Interviewer: What surface of the target does the binder cover?

Designer: The target is a bacterial cytidine deaminase. A nanobody covers its N-terminal strand, a mid-chain strand with neighbouring loops, and a hydrophobic stretch near the C-terminus. Every structure and outcome here is a computational prediction, not a measurement.

Interviewer: The target sequence is: MKKEFTFSYEHHSSKEELSAAQQKAVSASEEALTKAYAPYSKFKVGAALLLEDNTIILGSNQENKAYPSGLCAERVALFSYGAQKSEHKIKTLAICGDGDLLKDGDIFSPCGGCRQAMAEYTDIQGEPFEIIIKNGDGSFMIFDGIHQLLPFIFGSK

The starting nanobody, numbered sequentially, is: QVQLQESGGGLVQTGGSLRLSCKASGRTFRIYAMAWSRQAPGKQREFVASITRKDGITYYSGSVKGRFTVSRDNAKETVYLQMNDLKPEDSAVYYCAAAERIPIPGGAIIRYYWGRGTQVTVSS

This is the structural model for those sequences.
Amino acid sequence: MKKEFTFSYEHHSSKEELSAAQQKAVSASEEALTKAYAPYSKFKVGAALLLEDNTIILGSNQENKAYPSGLCAERVALFSYGAQKSEHKIKTLAICGDGDLLKDGDIFSPCGGCRQAMAEYTDIQGEPFEIIIKNGDGSFMIFDGIHQLLPFIFGSK
Amino acid sequence: QVQLQESGGGLVQTGGSLRLSCKASGRTFRIYAMAWSRQAPGKQREFVASITRKDGITYYSGSVKGRFTVSRDNAKETVYLQMNDLKPEDSAVYYCAAAERIPIPGGAIIRYYWGRGTQVTVSS
Repeated sequence: MKKEFTFSYEHHSSKEELSAAQQKAVSASEEALTKAYAPYSKFKVGAALLLEDNTIILGSNQENKAYPSGLCAERVALFSYGAQKSEHKIKTLAICGDGDLLKDGDIFSPCGGCRQAMAEYTDIQGEPFEIIIKNGDGSFMIFDGIHQLLPFIFGSK
Repeated sequence: QVQLQESGGGLVQTGGSLRLSCKASGRTFRIYAMAWSRQAPGKQREFVASITRKDGITYYSGSVKGRFTVSRDNAKETVYLQMNDLKPEDSAVYYCAAAERIPIPGGAIIRYYWGRGTQVTVSS
């Protein structure tokens, strides 16, 4: 069976080109980044959920000596949201990474588990939420939802 | 670093066909997902088609669905774009891209390498 996907995204050179709400989400993800516990990989990830009421839920990757016991930043944020039983929908998930491997022009790609978690919460709320990824050069990519991210990542299957 | 060279562009009448090729060199071709994008004068570069590295799953933009086919030949280190039923709106510089997936904890870094492009012009 032939599968067809529509793919589009916005690209912005700097934070100042983003809306005020998007800037809030991105700044929160950068704050969350500083709270990562990543002594084993030295690669830090920050995530922030911006809800309809403009509240923020943070997540940062939390590593473990037993690697399966760790959790990625996106799932820390999403599962915290789920546990809070908020009446407000997610508007935006902002994600940024920092580590020696991230070069100018590189894009951070969430893992399969994080993409599945994003899909689950999209289904729960009945509409997509915006995804903002900070690139290695400090620019931003904005996707209308998780469905826009899958074709771009090429190896997600 | 992988280097990409597109070929096969040219002038064609509406309704015609062209086959673009993109030859890769430098690094092992199999580690890359491959894509085609295009850019018309004064417009942003837009996604056309892509093909995954292992299982050959293909993705297409809505504007080319059913008319274009992307394929890869790992032995020849080449990706192809078969363009059928061409329209004047398909006129653009077509770029080949290779995407490298670099694993990190909790995800991957995606690094892109671009070719120089090849011109496709579809006349009325």

In the binder's CDR3, A99 rests against target F154. How would predicted binding shift with A99->D?

Designer: It would likely weaken. No reliable bound arrangement emerges, perhaps because a charge is costly to bury beside an aromatic ring.

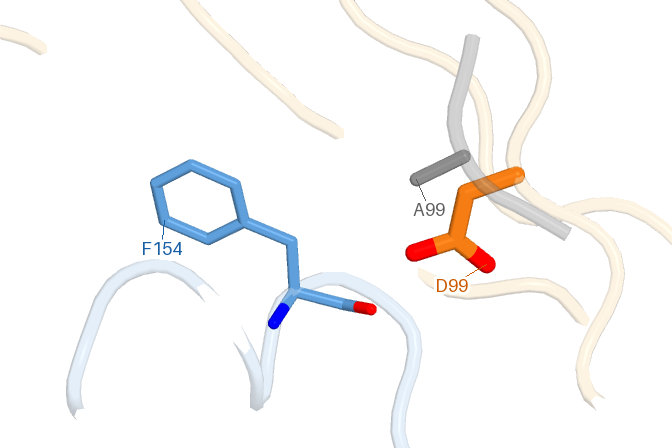
A99->D near target F154, with the old side chain gray, the new one orange and target residues blue. Each close-up shows one of several predicted models, with close polar atoms joined by dashes; the discussion ignores those that don't recur across predictions.

Interviewer: Binder K54 in CDR2 has no consistent partner, while Y112 in CDR3 meets target I107 and F154. Would K54->R with Y112->F be expected to raise or lower binding?

Designer: Neither, most likely, so the parent sequence stays. R54 finds no steady partner either, and F112 keeps the tyrosine's contacts, suggesting the hydroxyl is dispensable.

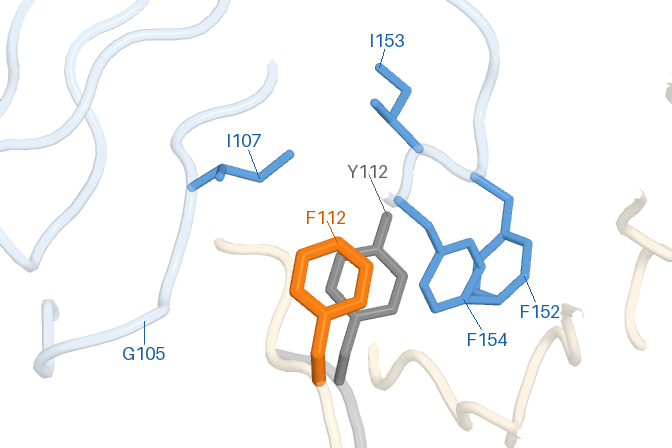
Y112->F with target I107, F152 and F154.

Interviewer: In CDR3, binder G107 grazes target S109, P110 and C111. Binder I110 lies against target S109 and pairs backbones with target I107. Is G107->T with I110->T predicted to make a stronger binder?

Designer: No, a far weaker one is predicted, with no dependable placement. Threonine might crowd the glycine's position or supply too little hydrophobic surface at 110; this step can't separate the two.

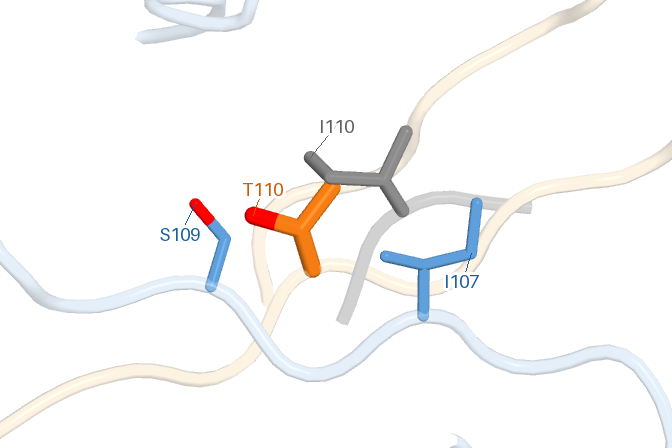
I110->T beside target I107 and S109.

Interviewer: Binder G56 in CDR2 makes no lasting contact. Is weaker binding expected from G56->D?

Designer: No, comparable binding is expected, and it isn't kept. D56 only brushes target K2 and K3. Binder T52 reaches target G155 and binder I110 reaches target I153, without evident benefit.

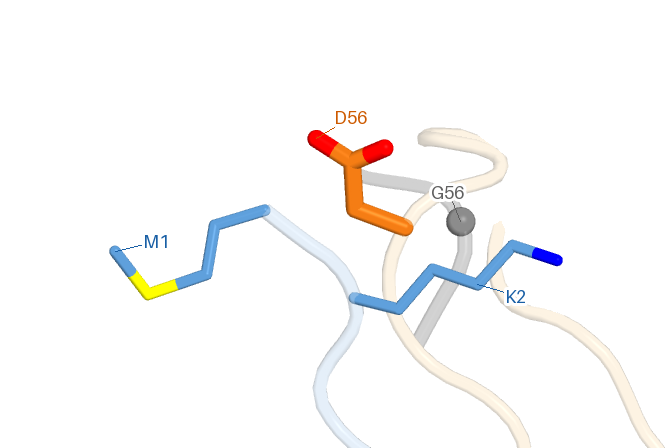
G56->D near target M1 and K2, with the old binder laid onto the new pose.

Interviewer: Binder S50 in CDR2 sits against target F154. Is S50->V harmful or helpful?

Designer: Helpful, by prediction, and it joins the parent sequence. V50 itself just skims target F7, but binder Y59 and S61 now meet that ring, and binder F47 gains a backbone hydrogen bond to target Y9. Binder A35 loses target F154. Valine may help seat the binder along the N-terminal strand.

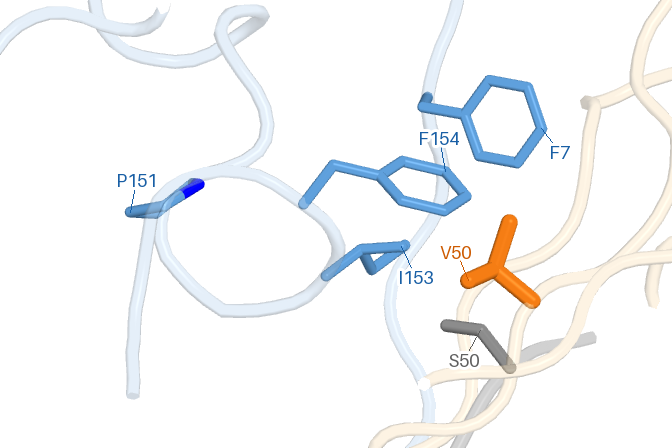
S50->V among target F7, P151, I153 and F154.

Interviewer: Binder Y59 in CDR2 now covers target F5 and F7. Binder I110 pairs with target I107 and touches S109 and F154. Do Y59->S and I110->R leave predicted binding intact?

Designer: No, they are predicted to impair it severely, leaving no trustworthy complex. Losing a ring and putting a charge into largely nonpolar surroundings could each be responsible.

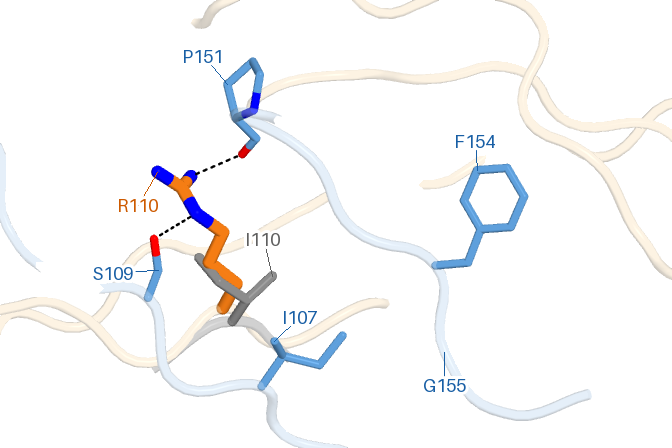
I110->R with target I107, S109, P151 and F154.

Interviewer: Take the same binder Y59, and G107 with its light touch on target S109 to C111. How would modelled binding shift with Y59->I and G107->A?

Designer: It would likely weaken. I59 keeps target F5 and F7 and adds L150, while A107 meets target F108. But binder I104 loses F108, and binder S61 loses F7. The added methyl may displace the loop, though either mutation could be at fault.

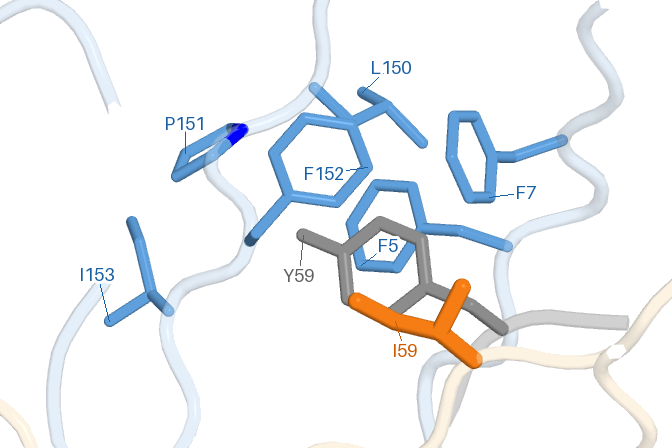
Y59->I beside target F5, F7 and L150.

Interviewer: Binder T58 in CDR2 pairs backbones with target K3 and F5. Binder I109 in CDR3 nestles among target F43, L101, L102 and D106. Would T58->S with I109->G be expected to raise or lower binding?

Designer: Lower it sharply, most likely. S58 keeps the pairing, though it loses a further hydrogen bond to the target K3 backbone. G109 only grazes target L102 and I107. The emptied hydrophobic pocket is the likelier cause, but neither mutation is isolated.

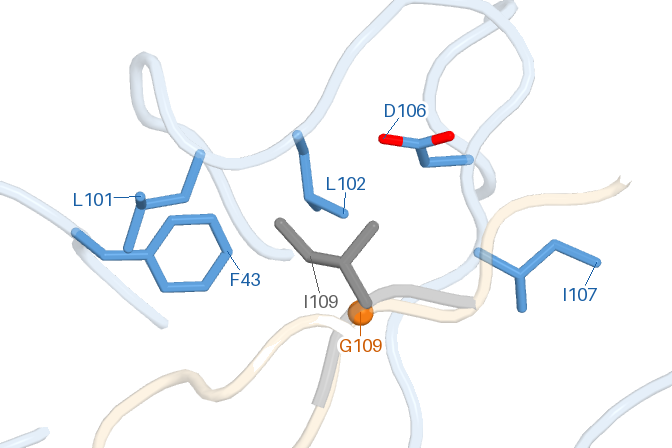
I109->G amid target F43, L101, L102 and D106.

Interviewer: Binder T58 has that strand pairing, and binder Y112 now leans on target I107. Is the variant with T58->Y and Y112->S predicted to be stronger?

Designer: No, it's modelled as weaker. The binder shifts, Y58 loses steady contact, and S112 hydrogen-bonds to the backbone of target G155 instead. That bond probably can't replace the lost pairing and ring contact.

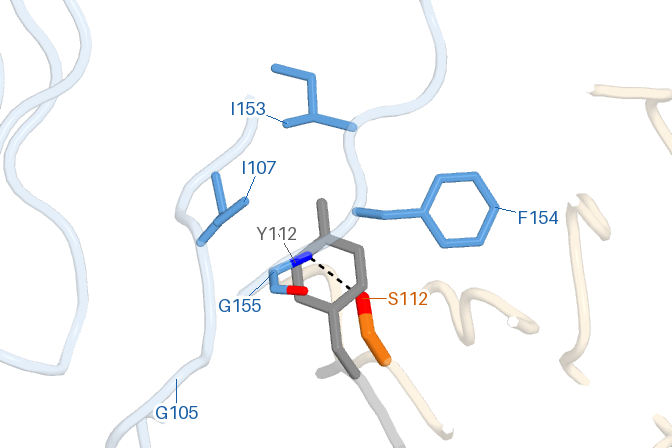
Y112->S with target I107, F154 and G155.

Interviewer: Binder V50 skims target F7, and binder Y112 touches target I107. Is weaker binding predicted for V50->T with Y112->W?

Designer: No, similar binding is predicted, and the parent sequence stands. Both new residues contact target F152. Threonine shares valine's branched shape and tryptophan remains aromatic, which may explain the tolerance.

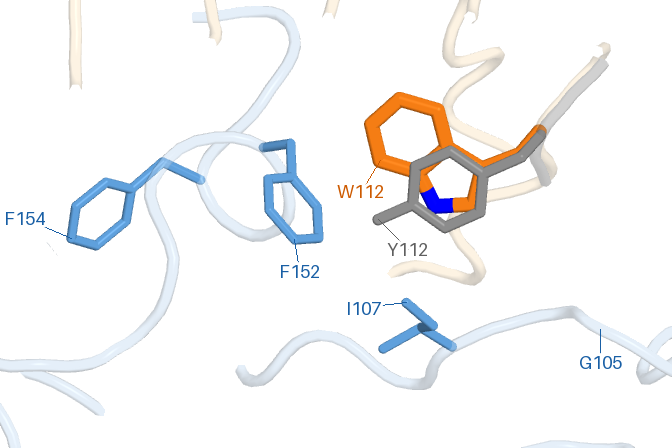
Y112->W near target I107, F152 and F154.

Interviewer: With binder G56 still unengaged and Y112 against target I107, is G56->D plus Y112->F harmful or helpful?

Designer: Predicted to be helpful, so both are carried forward. F112 touches target I107 and F152, and binder Q44 hydrogen-bonds to target H11, while D56 has no stable contact. Each appeared in a neutral step before V50 arrived, so the gain may depend on that background or on their combination.

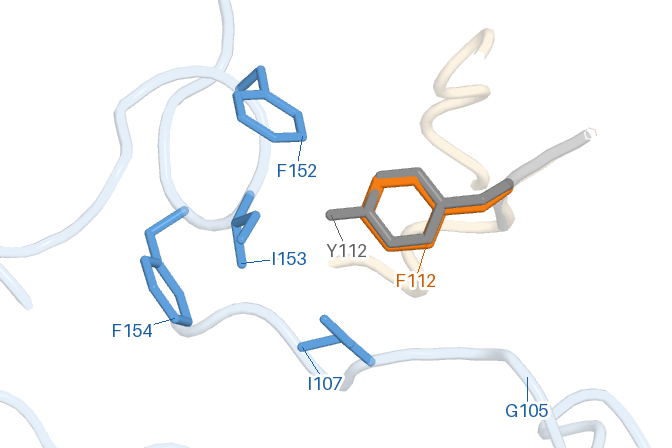
Y112->F with target I107, F152 and I153.

Interviewer: Binder A35 in CDR1 now has no regular partner, and I104 in CDR3 touches target F43 and F108. Do A35->S and I104->V leave computed binding intact?

Designer: No, they are expected to impair it. S35 stays unengaged and V104 keeps both rings, yet binder Q44, F47 and S61 lose contacts with target H11, Y9 and F7, respectively. The local contacts don't explain this.

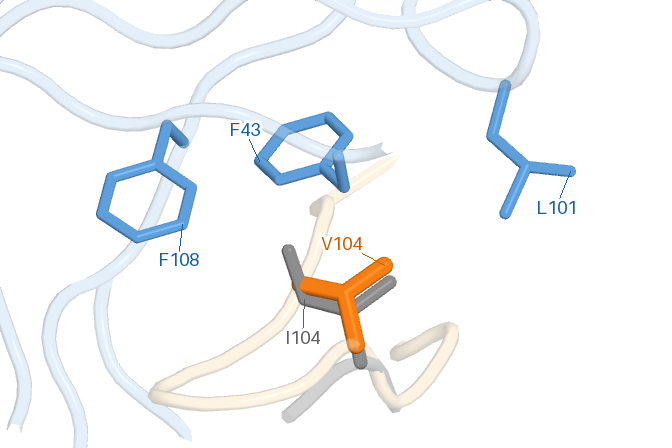
I104->V beside target F43, L101 and F108.

Interviewer: Binder Y59 spans target F5, F7 and P151, and binder F112 meets target I107 and F152. How would predicted binding shift with Y59->R and F112->G?

Designer: It would likely weaken greatly. The binder moves, R59 retains only target F5, and G112 holds nothing steadily. A new salt bridge from binder K65 to target E4 apparently can't compensate for removing both rings.

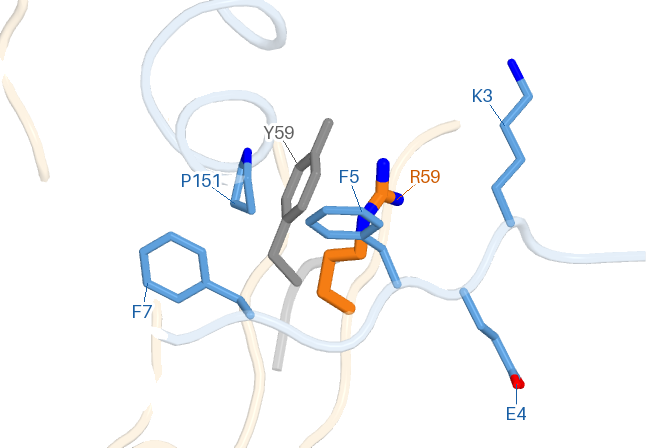
Y59->R with target E4, F5, F7 and P151.

Interviewer: Would F112->L alone, replacing the binder's ring against target I107 and F152, be expected to raise or lower binding?

Designer: Lower it, most likely. L112 hardly reaches target I107 and loses F152. Hydrophobicity alone seems insufficient here, since the variants that hold up all have a broad aromatic side chain.

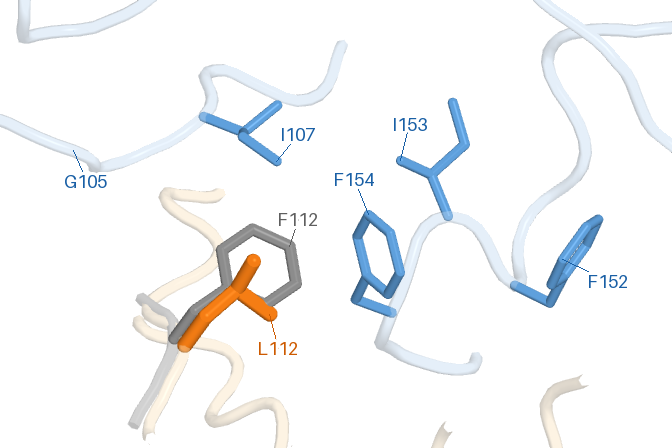
F112->L near target I107 and F152.

Interviewer: In CDR2, binder I57 touches target K3 and F5, and T58 pairs with their backbones. Is I57->N with T58->L predicted to make a stronger binder?

Designer: Yes, stronger by prediction, and both enter the parent sequence. N57 stays against target F5. L58 preserves the pairing and rests on target E4, while binder V50 reaches target P151. Leucine may cover the strand better, but the credit can't be divided.

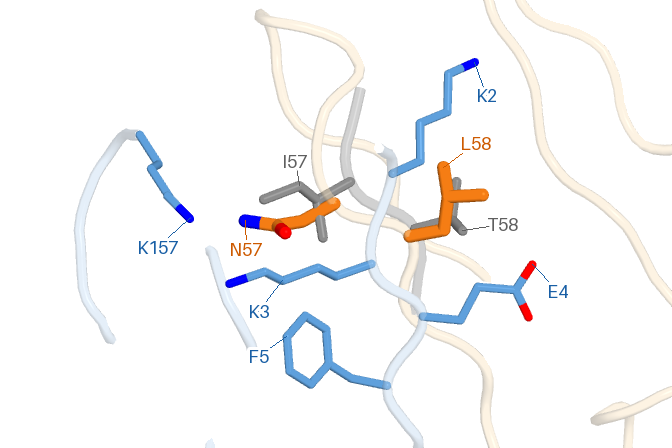
T58->L and I57->N along target K3, E4 and F5.

Interviewer: Binder D56 now pairs backbones with target K3. Binder R111 in CDR3 forms a salt bridge with target D106 and hydrogen-bonds to the backbone of target L101. Is weaker binding expected from D56->G with R111->Y?

Designer: Yes, much weaker binding is expected. G56 merely brushes target K2, and Y111 scarcely reaches target D106. Earlier parent sequences managed with glycine at 56, so I suspect the lost arginine, without proof.

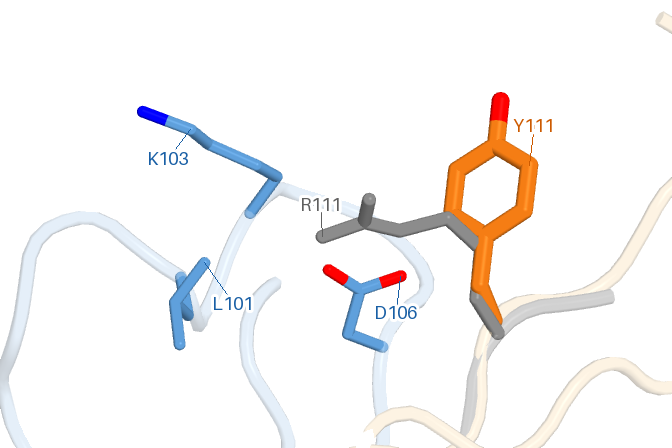
R111->Y with target L101, K103 and D106.

Interviewer: Binder Y59 covers target F5, F7 and P151, and R111 holds target D106 and L101. Is Y59->I with R111->K harmful or helpful?

Designer: Very harmful, according to the prediction. I59 keeps those partners. K111 still touches target D106 but loses the salt bridge and the bond to L101. Arginine's reach and forked tip may matter beyond its charge, although I59 also appeared in an earlier variant predicted to be weaker.

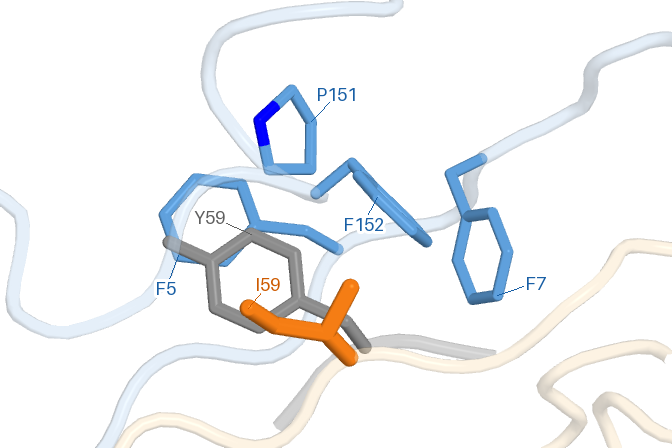
Y59->I against target F5, F7 and P151.

Interviewer: Which design comes out best?

Designer: The one carrying S50->V, G56->D, I57->N, T58->L and Y112->F. It is predicted to bind far better than the start, with a confidently modelled interface.

Its sequence is: QVQLQESGGGLVQTGGSLRLSCKASGRTFRIYAMAWSRQAPGKQREFVAVITRKDDNLYYSGSVKGRFTVSRDNAKETVYLQMNDLKPEDSAVYYCAAAERIPIPGGAIIRFYWGRGTQVTVSS

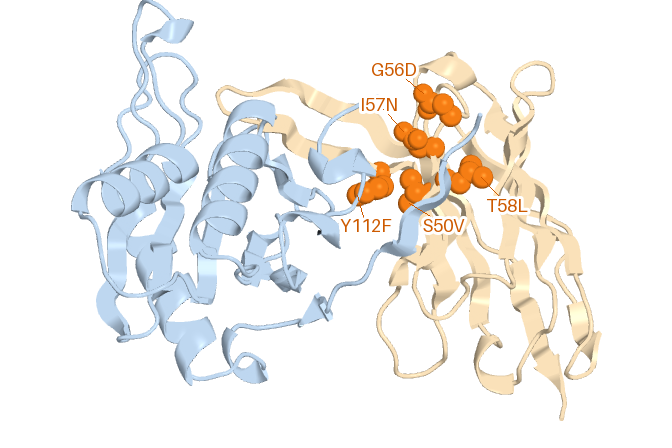
The whole final complex, with the target pale blue, the binder pale orange and side chains that differ from the start as orange spheres.

Interviewer: What does this target want from a binder?

Designer: The predictions favor backbone pairing in two places: binder residues 56 to 62 along target K3 to F7, and CDR3 along target I107 to C111. Between these, binder F47, V50 and Y59 cover the hydrophobic patch of target F5, F7, P151 and F152. Position 50 suits a small branched residue, 59 does best as tyrosine, and N57 with L58 suits the strand.

In CDR3, they favor isoleucine at 109 for the pocket by target F43, L101 and L102, arginine at 111 for target D106, and an aromatic at 112 against target I107 and F152. Keep binder G107, I104 and I110 too, though the evidence there comes from paired mutations. Avoid aspartate at 99, leucine at 112, and changes that strip hydrophobic bulk or disturb the strand pairing.